# Mutating an antibody Fv against a bacterial DUF3630 family protein

Target, a bacterial DUF3630 family protein: MYVELEVDQEFAAICKQIKEENKSEAEWRLIESDSMFQTENYEGGFDATEMEFCFSYYDAAGREYWFQLPLAQVQEIAAGKSLKLYLREAEK

Starting Fv, with heavy (HC) and light (LC) chains each numbered sequentially: VH: QVQLQQSGSELVRPGASVKLSCKASGYTSLFSGIHWVKQRPGQGLEWIGTIFAFNGKAYYDEKFKNKATLTVDTSSSTAFMQLSSLTSEDSAVYFCTRLAFVGRGFRRHLYWGQGTLVTVSA VL: QAVVTQESALTTSPGETVTLTCRSSTGAVADRYSANWVQEKPDHFFTGLIGDTSYRLPGVPARFSGSLIGHKAALTITGAQTEDESVYFCALASSLIIVFGGGTKLTVL

Structure prediction before any mutation:
């Protein structure tokens, strides 16, 4: 089960920063544990096991949702492509 | 591994301003928020505010919004806190800290700077 | 803003098990908060002990553990030692804010 969320300017700013680092997936893998990006409602980084970026989104109640994006989609969002995020509620 | 190195002790007069620094070393310094915390003897710990380094956006506890100004210099990976109109109530140790991953799976913990002592004295 | 409450003081003896607790005024700790325990050192230094409720930080002695007990964050010291006498702070941290408890003074006699 998932929740749809339109990419907002807050998350787009993270994607733009990732693109500006100009790193391949292999280079991101090397720094996985130090790759956390944080804004008011989003946080995450590169997951070397999945070879994708994994993020948390927190809603107004503080409830956690997860989503994953390959580097190519992060780059599309940074370039201004309108995409939907498919969020899974985090198991607690 | 990110390290937070804070500037040295400050002895300042009432009414003056002081600017404290927190230099982040390691890869993730520009990707996360930097929190600032005040510690006075017997007063516990108080959150002052948080600045997000990549966009320079800052958030403040209501108590500190007219006392503290948070800025960041991305070229030097350094966050700053300016304290204005100093009084004896501002004498404290000030820490920077950040919330970062602990191992795999996005578990998170606080990394602390070593603290900066500010003494406001005539 | 949430208030975080800790015991103001606890007393234990060497070899005993003691548990410090950390309660949020809003009830259960919301997912966005990482429950952290830090130990105050001389000259106002802090040493991290536990992050994200139960993760023992590298270099922290195994006698320290973290958990949730009845919607409270808990720090347990199994086999307390005299050098554990200190003030322990709970911090509920998100990327945006940190909410601190008032600290628990632990005495080991």
């Amino acid at each position: 089960m998932y929740v749809e969320l339109e990419v907002d300017q807050e998350f787009a700013a993270i994607c733009k920063q990732i693109k500006e680092e100009n790193k391949s997936e292999a280079e991101w893998r090397l720094i996985e544990s130090d790759s956390m990006f944080q804004t008011e409602n989003y946080e995450g980084g590169f997951d070397a096991t999945e070879m994708e970026f994994c993020f948390s989104y927190y809603d107004a109640a503080g409830r956690e949702y997860w989503f994953q994006l390959p580097l190519a989609q992060v780059q599309e969002i940074a370039a201004g492509k309108s995409l939907k995020l498919y969020l899974r509620e985090a198991e607690k | 591994q990110v390290q937070l190195q804070q500037s040295g002790s400050e002895l300042v007069r009432p009414g003056a301003s002081v600017k404290l620094s927190c230099k982040a070393s390691g890869y993730t310094s520009l990707f996360s928020g930097i929190h600032w915390v005040k510690q006075r003897p017997g007063q516990g710990l108080e959150w002052i505010g948080t600045i997000f380094a990549f966009n320079g956006k800052a958030y403040y506890d209501e108590k500190f919004k007219n006392k503290a100004t948070l800025t960041v210099d991305t070229s030097s990976s350094t966050a700053f806190m300016q304290l204005s109109s100093l009084t004896s109530e501002d004498s404290a140790v000030y820490f920077c800290t950040r919330l970062a991953f602990v191992g795999r799976g996005f578990r998170r913990h606080l990394y602390w700077g070593q603290g900066t002592l500010v003494t406001v004295s005539a | 803003q949430a208030v975080v409450t800790q015991e103001s003081a606890l007393t234990t003896s060497p070899g005993e098990t003691v548990t410090l607790t950390c309660r949020s005024s809003t009830g259960a700790v919301a997912d966005r908060y990482s429950a952290n325990w830090v130990q105050e050192k001389p000259d106002h230094f802090f040493t991290g002990l536990i992050g994200d409720t139960s993760y023992r930080l590298p270099g922290v002695p195994a006698r320290f553990s973290g958990s949730l007990i009845g919607h409270k964050a808990a720090l347990t010291i199994t086999g307390a030692q005299t050098e554990d006498e200190s003030v322990y702070f709970c911090a509920l941290a998100s990327s945006l804010i940190i909410v601190f408890g008032g600290g628990t003074k632990l005495t080991v006699l």

All structures and binding outcomes here are predicted by a computer model rather than measured.

## Round 1

HC Y27F/F106T alters a tyrosine lying against target K23 and I31 and a phenylalanine touching target C54. Predicted binding is essentially unchanged, so the starting design remains the template for further mutations. HC F27 adds target E21 and W28, while HC T106 loses steady contact, so a gain and a loss may cancel.

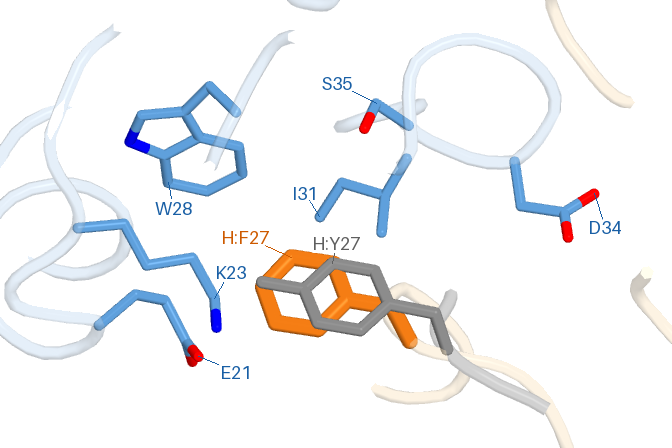
HC Y27F near target E21, K23, W28 and I31, with the old side chain gray, the new one orange and target residues blue. These views use one predicted model apiece and draw its polar contacts as dashes; only those that persist from model to model count as bonds in the text.

## Round 2

HC G33F replaces a glycine whose backbone hydrogen-bonds to target Q38. Computed binding goes down. The ring meets target Q38 and T39, but the bond disappears and HC S32, F52 and F54 lose contacts, suggesting crowding.

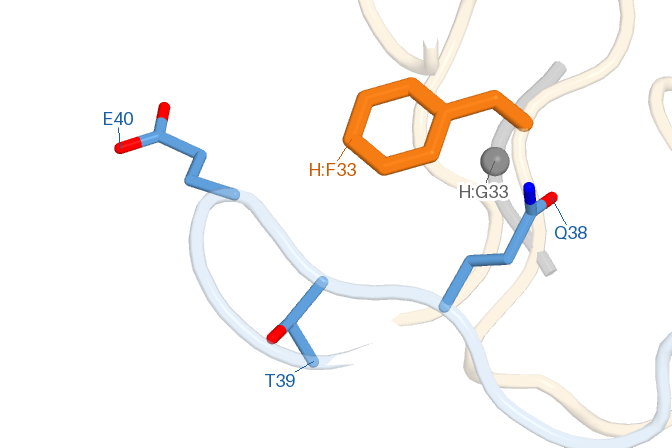
HC G33F beside target Q38, T39 and E40.

## Round 3

HC G33S/G103P/R108K changes that same glycine, another with no steady contact, and an arginine that salt-bridges target E43 and hydrogen-bonds to Y58. The combination is expected to enhance affinity and becomes the template. HC S33 keeps the backbone bond, P103 grazes target S33 and D34, and HC K108 retains only the hydrogen bond. These contacts do not explain the gain, though proline may stiffen CDR-H3.

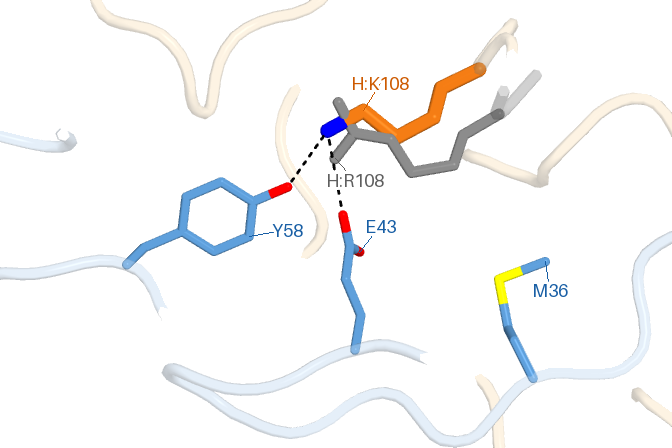
HC R108K with target M36, E43 and Y58.

## Round 4

HC A100G/P103G comes with LC R32F. Both HC residues touch target D34, the proline lightly; the arginine contacts target Y58 and bonds to the E40 and G62 backbones. Predicted binding is much weaker. The Fv shifts, HC G100 loses contact, and LC F32 touches only target G62. Lost hydrogen bonds and a floppier CDR-H3 could both contribute.

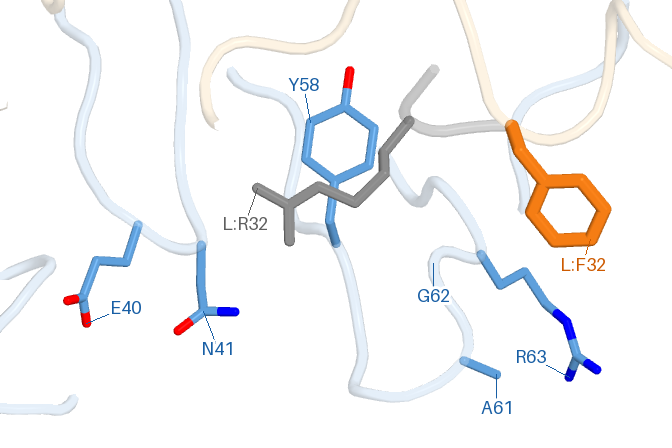
LC R32F among target E40, Y58 and G62.

## Round 5

In HC Y27D/F31L, the tyrosine currently just brushes target S35, while the phenylalanine rests against target Q17, E21 and F37 and shares a backbone bond with Q38. The calculation disfavors the pair. Neither replacement holds a steady contact, suggesting that this patch suits aromatic rings.

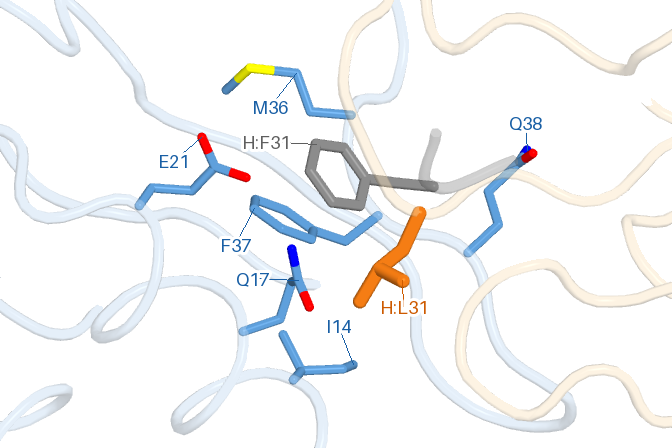
HC F31L near target Q17, E21, F37 and Q38.

## Round 6

HC K108R/H109Y replaces a lysine bonded to target Y58 and a histidine with no steady partner. Computed binding goes up, and both mutations are carried forward. HC R108 forms salt bridges with target E43 and E64 and hydrogen bonds with S56 and Y58, while HC P103 settles against target G45, F46 and D47. Arginine's broad, charged tip plausibly suits this acidic site, although HC Y109, still without steady contact, could help indirectly.

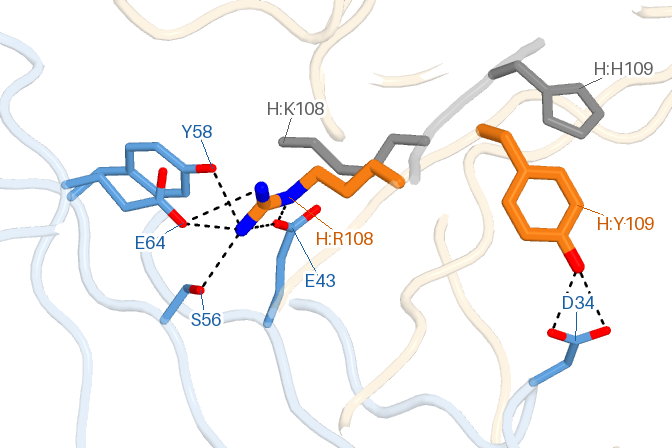
HC K108R/H109Y with target D34, E43, S56, Y58 and E64.

## Round 7

HC F101W and LC R32G alter a ring lying on target M36, E43 and G44 and an arginine against target Y58 and G62. Together they are expected to reduce affinity sharply. HC W101 spreads further and bonds to target S35 and S56, but LC G32 only skims target G62, and HC P103, R104 and F106 lose contacts. The larger ring may displace its neighbors, or the missing arginine may dominate.

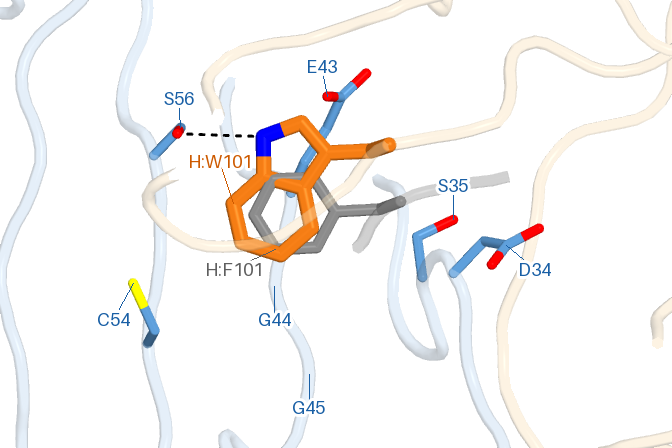
HC F101W among target S35, E43, G44, C54 and S56.

## Round 8

HC F101V/P103Q changes the same ring and the proline covering target G45, F46, D47 and C54. Predicted binding is weaker. The new residues hydrogen-bond to the backbone of target D34 and F46, respectively, but the earlier packing goes, and HC R108 loses its bonds to target S56 and E64. The new bonds apparently cannot compensate.

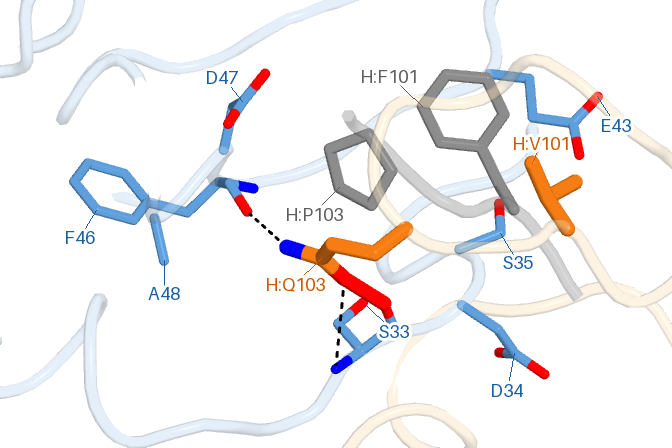
HC F101V/P103Q near target D34, S35, F46 and D47.

## Round 9

HC S29T/Y111F, at positions with little or no contact, accompanies LC S95D, where serine touches target Q38 and bonds to the T39 backbone. Computed binding drops steeply. Neither new HC residue engages the target. LC D95 bonds to target Q38 but sits near E43, making charge repulsion a plausible cause.

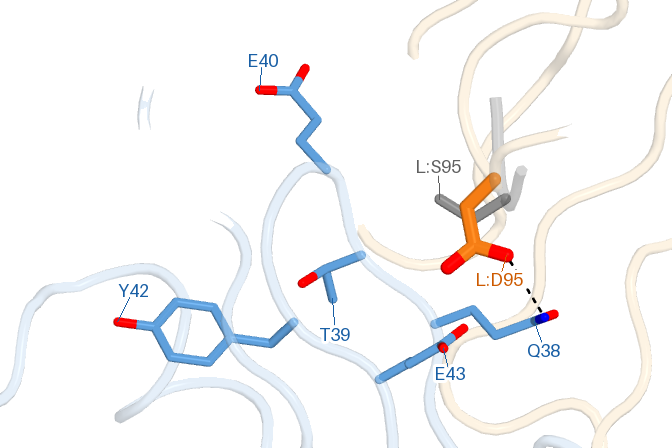
LC S95D beside target Q38, T39 and E43.

## Round 10

HC F31L now comes alone, in a template where the ring lightly touches target M36, F37 and Q38. The mutation is disfavored by the calculation. Leucine contacts target Q17 and F37 and makes a backbone bond with Q38, so the contacts do not explain the preference for phenylalanine.

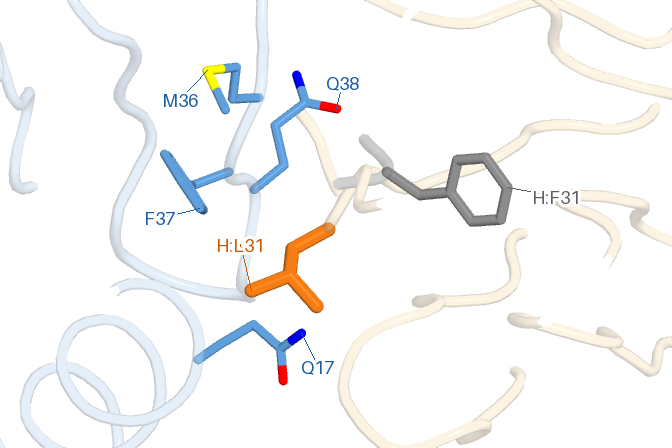
HC F31L with target Q17, M36, F37 and Q38.

## Round 11

HC L30E/R98F/P103I replaces a leucine against target E21 and F37, an arginine grazing target M36, and the proline over target G45 to D47 and C54. Predicted binding is far weaker. The model cannot place this Fv reliably, so the cause is uncertain, though a glutamate near target E21 might be repelled.

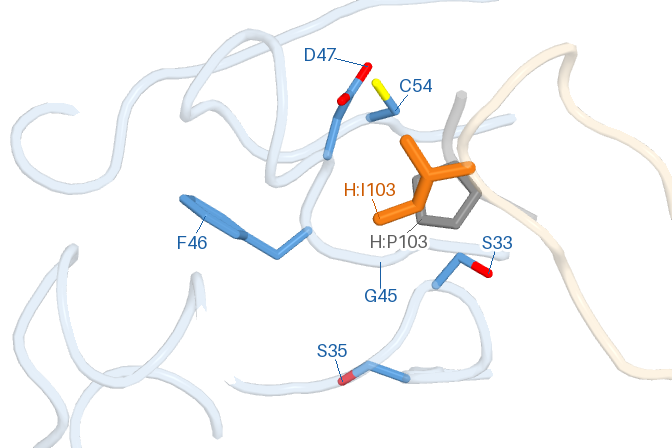
HC P103I overlaid on the template's pose, near target G45, F46, D47 and C54.

## Round 12

HC S33G removes a serine that bonds to target Q38 through both backbone and side chain. This is expected to reduce affinity. Only the backbone bond survives, suggesting that the hydroxyl is useful.

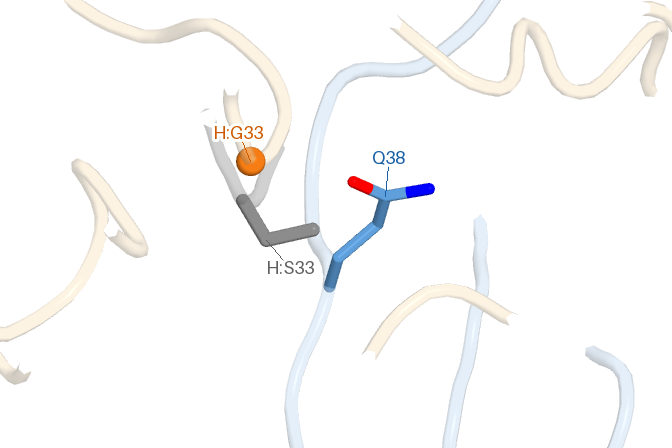
HC S33G beside target Q38.

## Round 13

HC S33F swaps the same serine, bonded to target Q38, for a ring. Predicted binding is stronger, and this becomes the template. HC F33 leans on target Q38, HC F52 lets go of target Q38 to E40, and HC Y27 gains target E21 and W28. Phenylalanine was disfavored here in round 2, so the intervening CDR-H3 mutations may allow a fit that accommodates it.

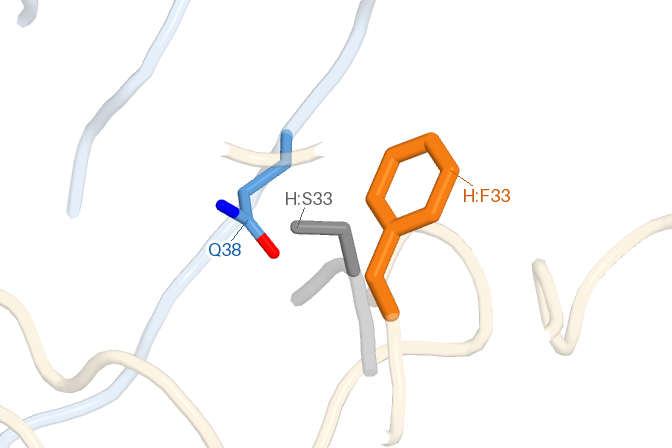
HC S33F next to target Q38.

## Round 14

HC F106I/Y109F alters a ring nestled against target C54, F55, W66 and Q68 and a tyrosine now hydrogen-bonded to target D34. The calculation strongly disfavors the pair. HC I106 reaches only target C54 and S56, and HC F109 has no steady partner. Both the reduced packing and the missing hydroxyl may matter.

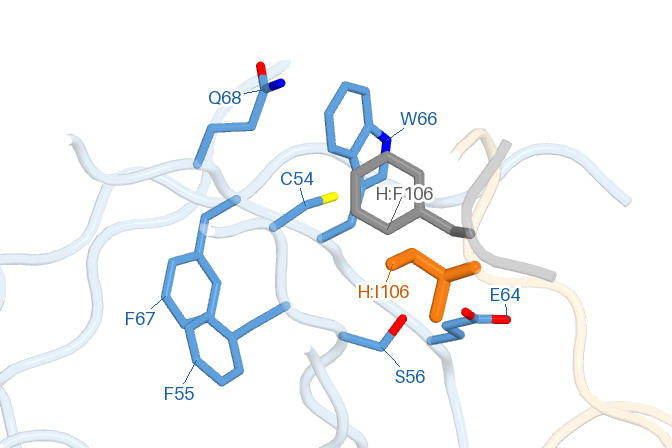
HC F106I among target C54, F55, S56, W66 and Q68.

## Round 15

HC Y27I/P103H is combined with LC D31W. The tyrosine bonds to target E21 and contacts a patch including W28, I31 and F37; the proline covers target G45 to D47; the aspartate bonds to the target E64 backbone despite their like charges. Computed binding falls a long way. No dependable arrangement of the complex emerges, so the loss cannot be traced to particular contacts.

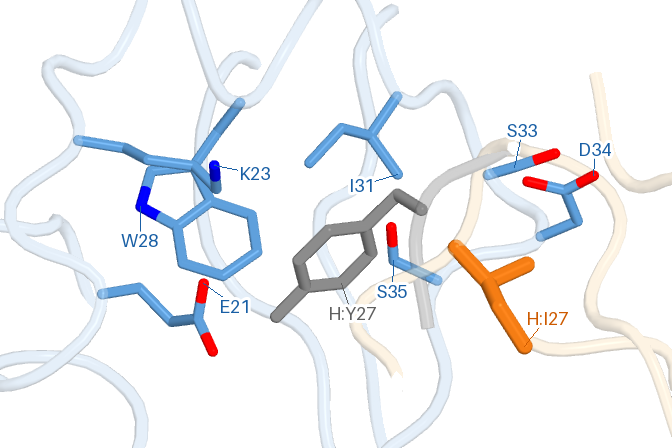
HC Y27I near target E21, K23, W28 and I31.

## Round 16

HC F101Y/V102G joins LC R32K. The phenylalanine contacts target M36, E43 to G45 and C54, and the valine brushes target D34. The arginine bonds to target E40 and N41 and lies against Y58. The set is expected to reduce affinity greatly. The modelled placement is too uncertain to explain why, even though two of the swaps look conservative.

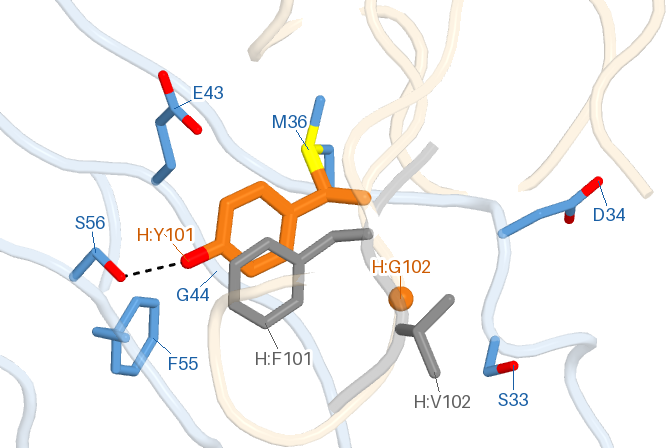
HC F101Y/V102G with target D34, M36, E43 and G44.

## The resulting design

The best design comes from round 13 and carries HC G33F/G103P/H109Y, with HC R108 restored. Its predicted binding is far stronger than the start's, and its interface is modelled with confidence.

Final sequences: VH: QVQLQQSGSELVRPGASVKLSCKASGYTSLFSFIHWVKQRPGQGLEWIGTIFAFNGKAYYDEKFKNKATLTVDTSSSTAFMQLSSLTSEDSAVYFCTRLAFVPRGFRRYLYWGQGTLVTVSA VL: QAVVTQESALTTSPGETVTLTCRSSTGAVADRYSANWVQEKPDHFFTGLIGDTSYRLPGVPARFSGSLIGHKAALTITGAQTEDESVYFCALASSLIIVFGGGTKLTVL

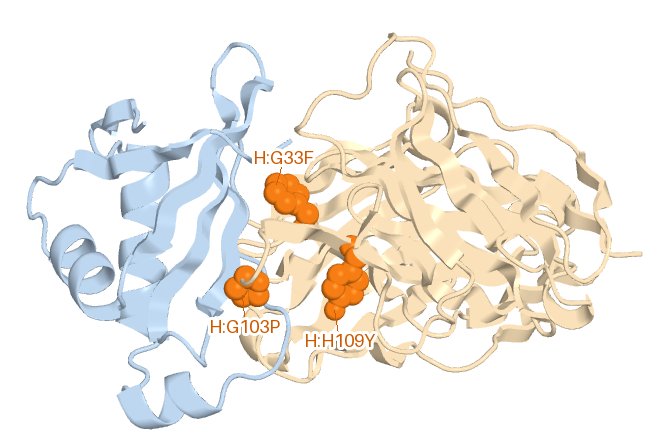
The whole final complex, with the target pale blue, the Fv pale orange and side chains that differ from the start as orange spheres.

## What this target wants

In CDR-H1, the predictions favor aromatics: HC Y27 against target E21 and W28, and HC F31 against target Q17 and F37. HC F33 on target Q38 is favored only with the remodelled CDR-H3, so a rejected mutation can merit another try on a new template.

In CDR-H3, they favor close packing by HC F101, P103 and F106 on the strands around target G45 and C54. Nearby acidic residues take positive or hydrogen-bonding partners: HC R104 for target D47, HC R108 for target E43, and HC Y109 for target D34. LC D31 and R32 add bonds to the target backbone.

The predictions argue against leucine at HC 31. More tentatively, since these mutations came in groups, they discourage replacing LC R32, HC F101 or HC P103, and adding negative charge at HC 27, HC 30 or LC 95.